Researcher: How can an antibody cover a greasy patch while satisfying the lysine and arginines beside it? That is the problem at this site on an NLP/P60 family secreted protein from Actinomycetes.

Target: MGGDGPGSYDCSGLTQAAWRSAGVSLPRTTYTQINAGTRVPRSGLAPGDLVFFYSGVSHVGLYIGGGKMIHAPRPGAPVRVAPIDEMPFAGATRPA

Starting Fv: VH: EVKLQESGGGLVQPGGSLKLSCATSGFTFIYAIMYWVRQTPEKRLEWVAYIVSFIFYTYYPDTVKGRFTISRDNAKNTLYLQMSRLKSEDTAMYYCARFDLIDEMDYWGQGTTVTVSS VL: DIVLTQSPSSLSASLGDTITITCHASQNILSYLSWYQQKPGNIPKLLIYKTSNLYTGVPSRFSGSGSGTGFTLTISSLQPEDIATYYCQQYDRNPLTFGGGTKLEIK

Predicted structure:
Amino acid sequence: MGGDGPGSYDCSGLTQAAWRSAGVSLPRTTYTQINAGTRVPRSGLAPGDLVFFYSGVSHVGLYIGGGKMIHAPRPGAPVRVAPIDEMPFAGATRPA
Amino acid sequence: EVKLQESGGGLVQPGGSLKLSCATSGFTFIYAIMYWVRQTPEKRLEWVAYIVSFIFYTYYPDTVKGRFTISRDNAKNTLYLQMSRLKSEDTAMYYCARFDLIDEMDYWGQGTTVTVSS
Amino acid sequence: DIVLTQSPSSLSASLGDTITITCHASQNILSYLSWYQQKPGNIPKLLIYKTSNLYTGVPSRFSGSGSGTGFTLTISSLQPEDIATYYCQQYDRNPLTFGGGTKLEIK
């Protein structure tokens, strides 16, 4: 949930905006984004990869290396850097 | 070594404009969330804007929205703040900053002073 | 906007004292509160993030506690270099906001 406006992203909207700036159109939701590229094991993560969390695949972040991601925790919250170990890992995808 | 250096401050009349710059080095700028923070003469600290350098995600509080624009040039590792329709309330020391609370890294520049006075 | 109210606004204490500074948030900010120290003539520096985690290089005589709307910075064994203004700052919600500051002086 959320939009593209300042301070108003949801998690998959942020990743969508990040990859749009690189010329790649991602689908809108976490459930469709996890399938929008090549699956990547946790041990093979590289900056730019999408990382997904929870058994329901309810959250996504943008991996930036060093065990860290940029993510939008919820609408109205600041975009944050967070460790990928903060939430239960559910998978990763490399869009391009 | 991380370095942040602001420039572009000065004395300006109400209604005027200034563009602040923040030259950065020593970190991967495109993975940063970059901030402008100001400190008023009364010593209050206020967040003015932030930008996620990898994408065009920006945020402004209502006090500056529509008057200030944060931007960056990733090729030059430089952060900008374009300020327009300046008011006396905008008088402050303006800092650029990079926060990464996960790596326990907190970097501020030395600041550049903006004085809005007739 | 989330208003952070610091108490006291100024404080005078003796070397070796233990002092506390409080920060009250107008809404629940969970644990997303940081503390900054600004020594006279210097830029602000991070002391504590996420309520209670000491930033790298910060002496263990600094500690933070709280949750929700009530937060406390504690400085034990007060030293001369602790003369500063202390600010709380929340990052749970946009816009990011700071407390009004607490000026600490040593008698």

Modeller: All structures and binding outcomes here are computed, not measured. Numbering is sequential along each chain; H: and L: mark the heavy and light chains, and target residues have no prefix.

Researcher: Take H:I55V + L:D92P. The isoleucine rests on helix residues L14, A17 and A18; the aspartate forms salt bridges with R74 and R80.

Modeller: This is a much poorer predicted binder than the start, with no reliable placement. Proline removes the charge and constrains the backbone, which may matter, though valine could share the blame.

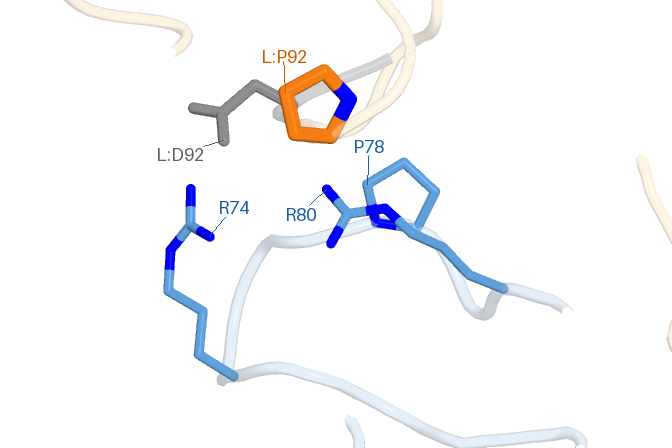
L:D92P overlaid on the earlier pose near R74 and R80, with the old side chain gray, the new orange and target residues blue. Only one of the repeated predictions is pictured each time, with dashes for its possible hydrogen bonds; the text goes by what most predictions agree on, which may be fewer bonds.

Researcher: And H:V52L + H:F54K? The valine touches V79; the phenylalanine covers A18 and L62.

Modeller: Again a far poorer predicted binder, and its position is uncertain. Lysine probably suits that nonpolar surface badly, and leucine may crowd it.

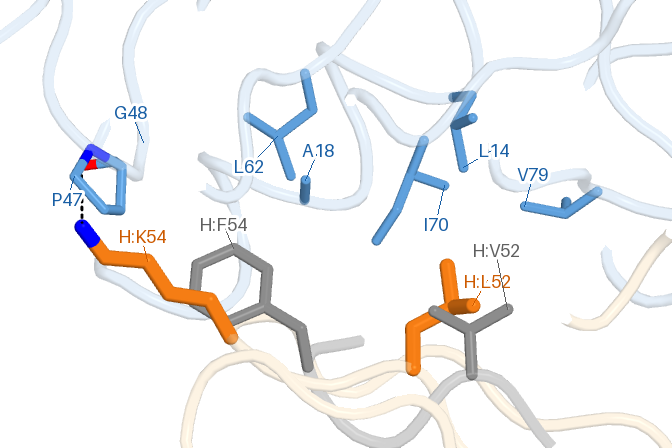
H:V52L + H:F54K near A18, L62 and V79.

Researcher: What about H:Y31R + H:I55G? The tyrosine lies against P47 and I64, the isoleucine against the helix.

Modeller: A much better predicted binder results and becomes the running best. H:R31 hydrogen-bonds to the I64 backbone, while H:G55 makes no lasting contact. The pose shifts: H:V52 and H:S53 reach I70, H:F54 reaches I64, and L:D92 leaves R80. Glycine may let CDR-H2 settle differently, but neither replacement is isolated.

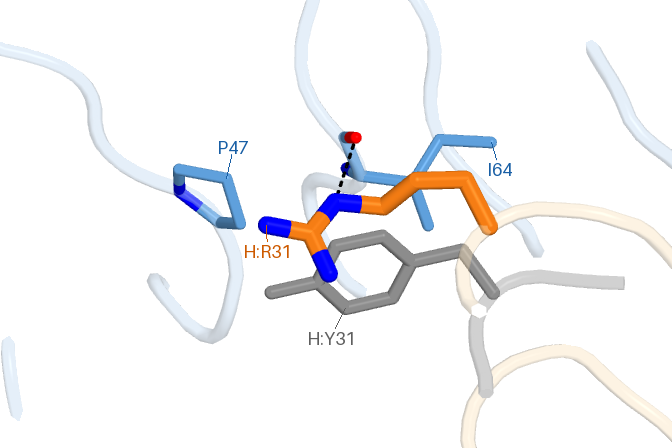
H:Y31R beside P47 and I64.

Researcher: Consider H:R31Y + H:Y35E. The arginine bonds to I64, and the tyrosine grazes V79.

Modeller: Compared with the running best, it is a far poorer predicted binder. H:Y31 touches P47 without the hydrogen bond, and H:V52 loses I70. H:E35 finds no steady partner, so its charge may be stranded.

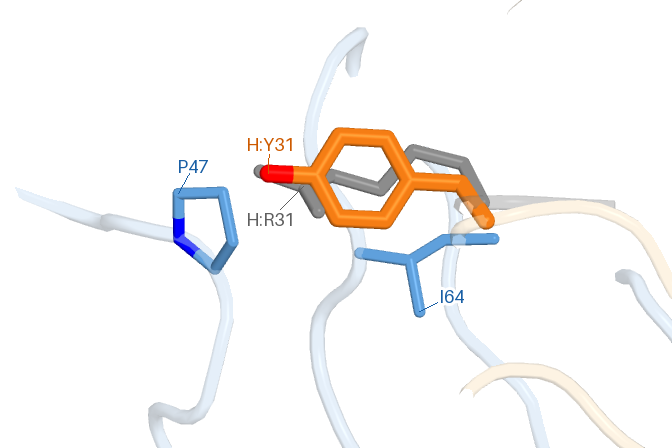
H:R31Y beside P47 and I64.

Researcher: H:I33D + H:F56E? The isoleucine contacts I70, V79, R80 and V81; the phenylalanine spans L14, A17, A18, L62 and I70.

Modeller: That gives a much poorer predicted binder with no trustworthy pose. Burying carboxylates against hydrocarbon likely costs too much lost hydration.

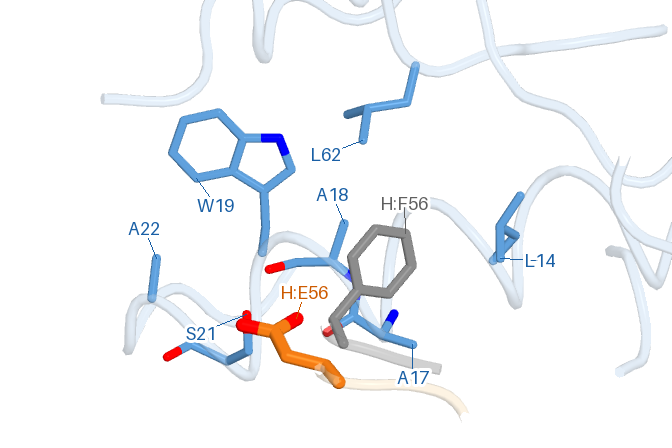
H:F56E overlaid on the earlier pose near L14, A18 and L62.

Researcher: How does H:I33Y + H:D103N fare? It replaces that same isoleucine and an aspartate paired with K68.

Modeller: The variant cannot be placed confidently and is a far poorer predicted binder. Tyrosine may be too bulky, and asparagine cannot form the salt bridge.

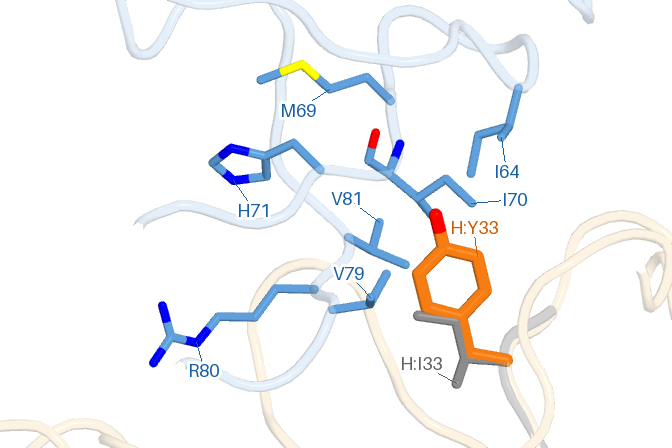
H:I33Y overlaid on the earlier pose near I70, V79 and V81.

Researcher: And H:I33S + H:S53M, where both old residues touch I70?

Modeller: It too is a much poorer predicted binder, without a dependable pose. Serine would leave nonpolar surface uncovered, while methionine may lack room.

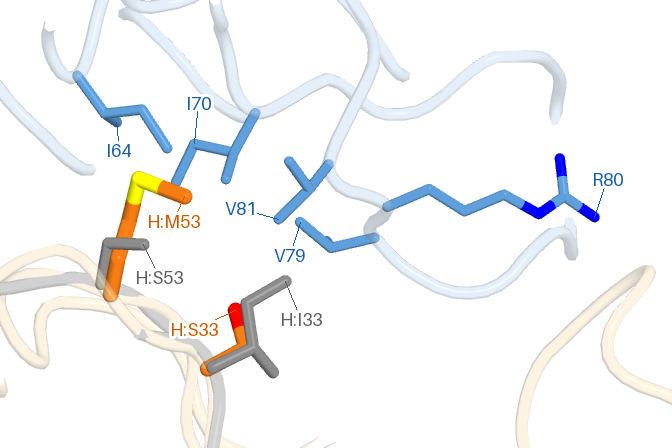
H:I33S + H:S53M overlaid on the earlier pose near I70 and V79.

Researcher: What of L:Y32L + L:Y91T? L:Y32 brushes R74 and R80, and L:Y91 has a backbone hydrogen bond with R80.

Modeller: The pair makes a poorer predicted binder. Threonine keeps that bond, leucine only skims R80, and H:D100 loses V81. These small contact changes offer no clear explanation.

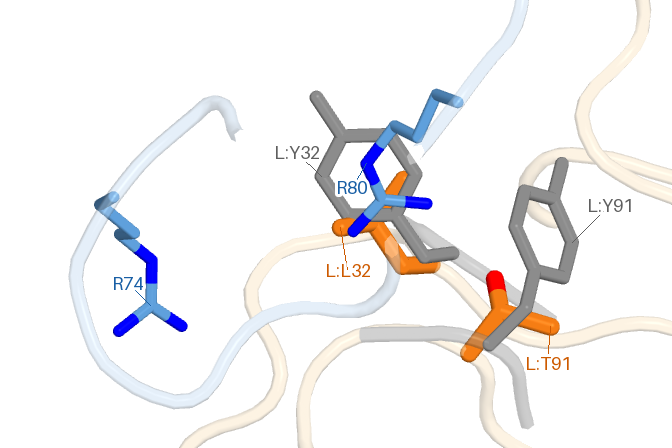
L:Y32L + L:Y91T near R74 and R80.

Researcher: L:L30I + L:Y91D? The leucine just reaches R74, and the tyrosine has that bond with R80.

Modeller: This one is a better predicted binder and takes over as the running best. L:D91 keeps the backbone bond and adds a salt bridge to R80, plausibly supplying the partner lost when the pose shifted. L:I30 makes no steady contact, though its contribution cannot be excluded.

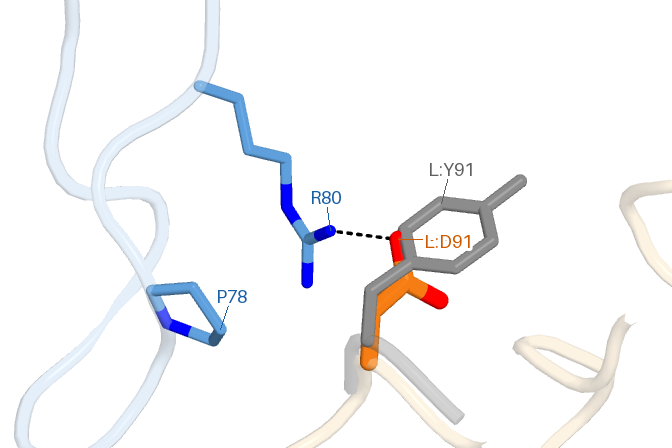
L:Y91D beside P78 and R80.

Researcher: Take H:R31Y + L:D91Y. The arginine meets I64 and G65, and the aspartate pairs with R80.

Modeller: Restoring both tyrosines yields a poorer predicted binder. H:Y31 rests on P47 and I64, but the I64 hydrogen bond and R80 salt bridge disappear. Either loss could explain it.

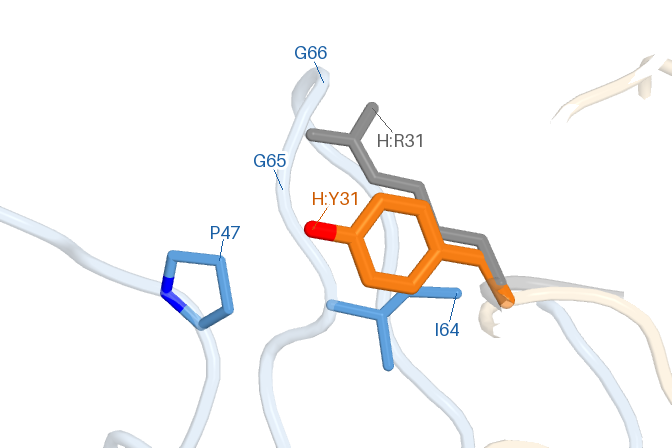
H:R31Y near P47, I64 and G65.

Researcher: What about H:R31S + H:F56L, replacing the I64 partner and the ring spanning the helix, L62 and I70?

Modeller: It is a far poorer predicted binder. Serine hardly reaches I64, and leucine retains only A18. Both seem too short to do their predecessors' jobs.

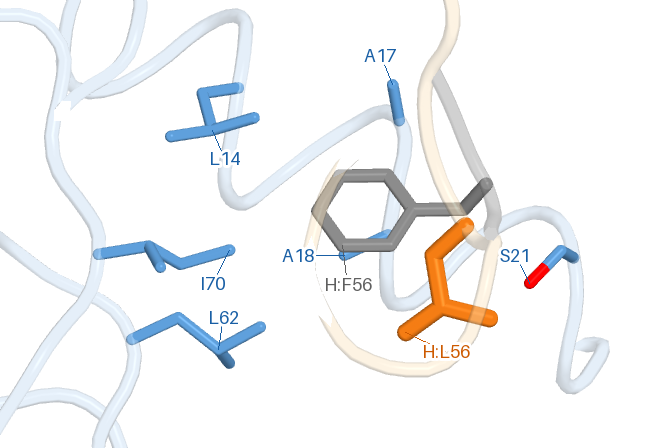
H:F56L near L14, A18, L62 and I70.

Researcher: H:V52Y + H:F56V? The valine sits against I70 and V79, the phenylalanine over that same patch.

Modeller: Here we get a much poorer predicted binder with no settled placement. Moving the ring elsewhere in the loop may overfill one space and empty another.

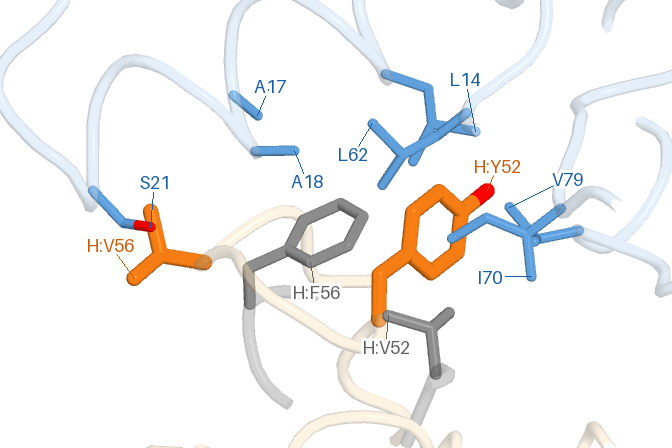
H:V52Y + H:F56V near A18, I70 and V79.

Researcher: And H:I33F + L:N94Y? The isoleucine lies against I70 and V79 through V81; the asparagine touches P78 and hydrogen-bonds to the G76 and A77 backbones.

Modeller: A far poorer predicted binder emerges, its pose unresolved. Phenylalanine keeps the greasy character, so shape may matter at H:33, but tyrosine could equally disturb the loop bonds.

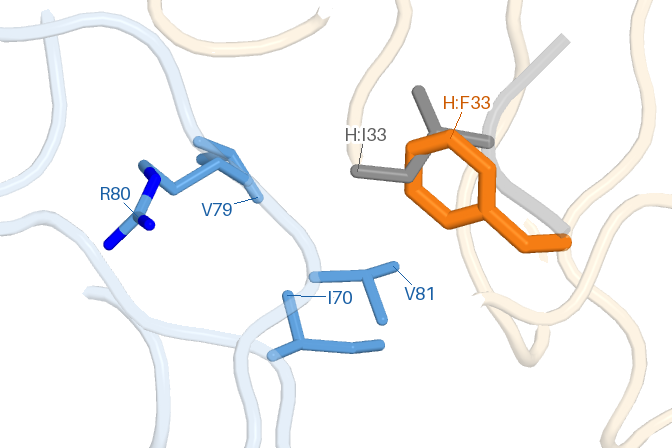
H:I33F near I70, V79 and V81.

Researcher: Consider H:Y57L + H:D106Q. The tyrosine contacts Y9, L14 and V79; the aspartate has no regular target contact.

Modeller: This is a better predicted binder, so both replacements enter the running best. H:L57 touches A17, while H:Q106 stays off the target. H:Y59 gains V79, H:D100 gains V81 and H:I102 gains K68, although H:D100 and H:D103 lose their K68 salt bridges. Closer nonpolar packing may outweigh that loss.

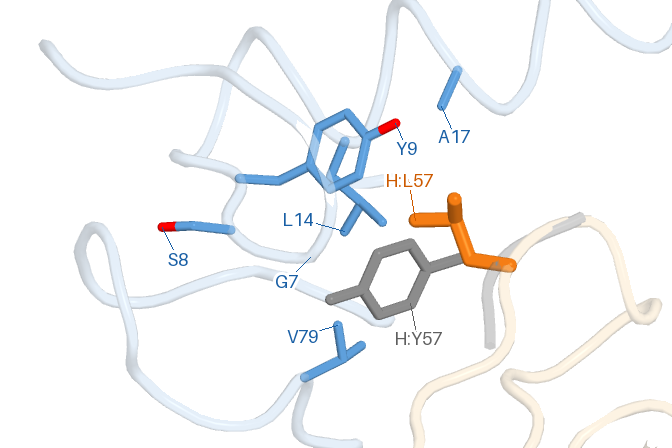
H:Y57L near Y9, L14, A17 and V79.

Researcher: H:I102R + L:Y32I? The isoleucine meets K68, V81 and A82, and the tyrosine leans on R80.

Modeller: That is a much poorer predicted binder, lacking a credible pose. Arginine may be repelled by K68, and isoleucine offers R80 no aromatic face.

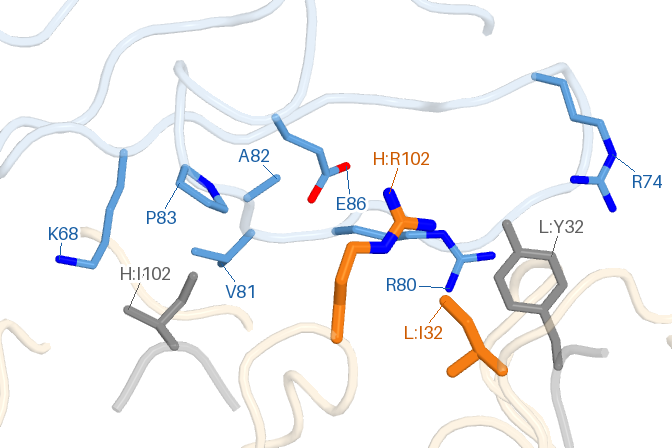
H:I102R + L:Y32I overlaid on the earlier pose near K68, R80 and V81.

Researcher: Which design is best overall?

Modeller: The one carrying H:Y31R + H:I55G + H:Y57L + H:D106Q + L:L30I + L:Y91D. It is a far better predicted binder than the start, with a confidently modelled interface.

Its sequence: VH: EVKLQESGGGLVQPGGSLKLSCATSGFTFIRAIMYWVRQTPEKRLEWVAYIVSFGFLTYYPDTVKGRFTISRDNAKNTLYLQMSRLKSEDTAMYYCARFDLIDEMQYWGQGTTVTVSS VL: DIVLTQSPSSLSASLGDTITITCHASQNIISYLSWYQQKPGNIPKLLIYKTSNLYTGVPSRFSGSGSGTGFTLTISSLQPEDIATYYCQQDDRNPLTFGGGTKLEIK

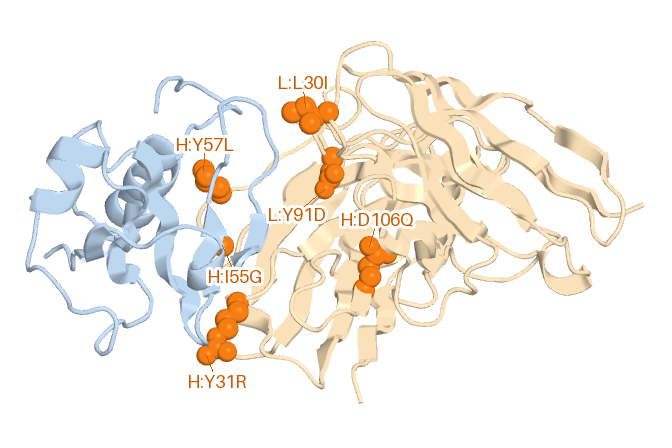
The final complex, with target pale blue, binder pale orange and side chains that differ from the start as orange spheres.

Researcher: What does this target want from a binder?

Modeller: The replacements came in pairs, so individual preferences are inferences. The predictions favor a closely fitted nonpolar centre: compact, branched H:I33 and H:V52 against I70 and V79, aromatic H:F54 and H:F56 over L62, I64 and the helix, and H:I102 on V81. Glycine at H:55 and leucine at H:57 suit that arrangement.

Around it they favor directed polar contacts: H:R31 reaching the I64 backbone, acidic L:D91 and L:D92 meeting R80 and R74, and L:N94 against the G76 loop. Salt bridges to K68 appear dispensable. They disfavor charges on the greasy patch, extra bulk at H:33 or H:52, smaller side chains at H:33 or H:56, and a positive charge facing K68.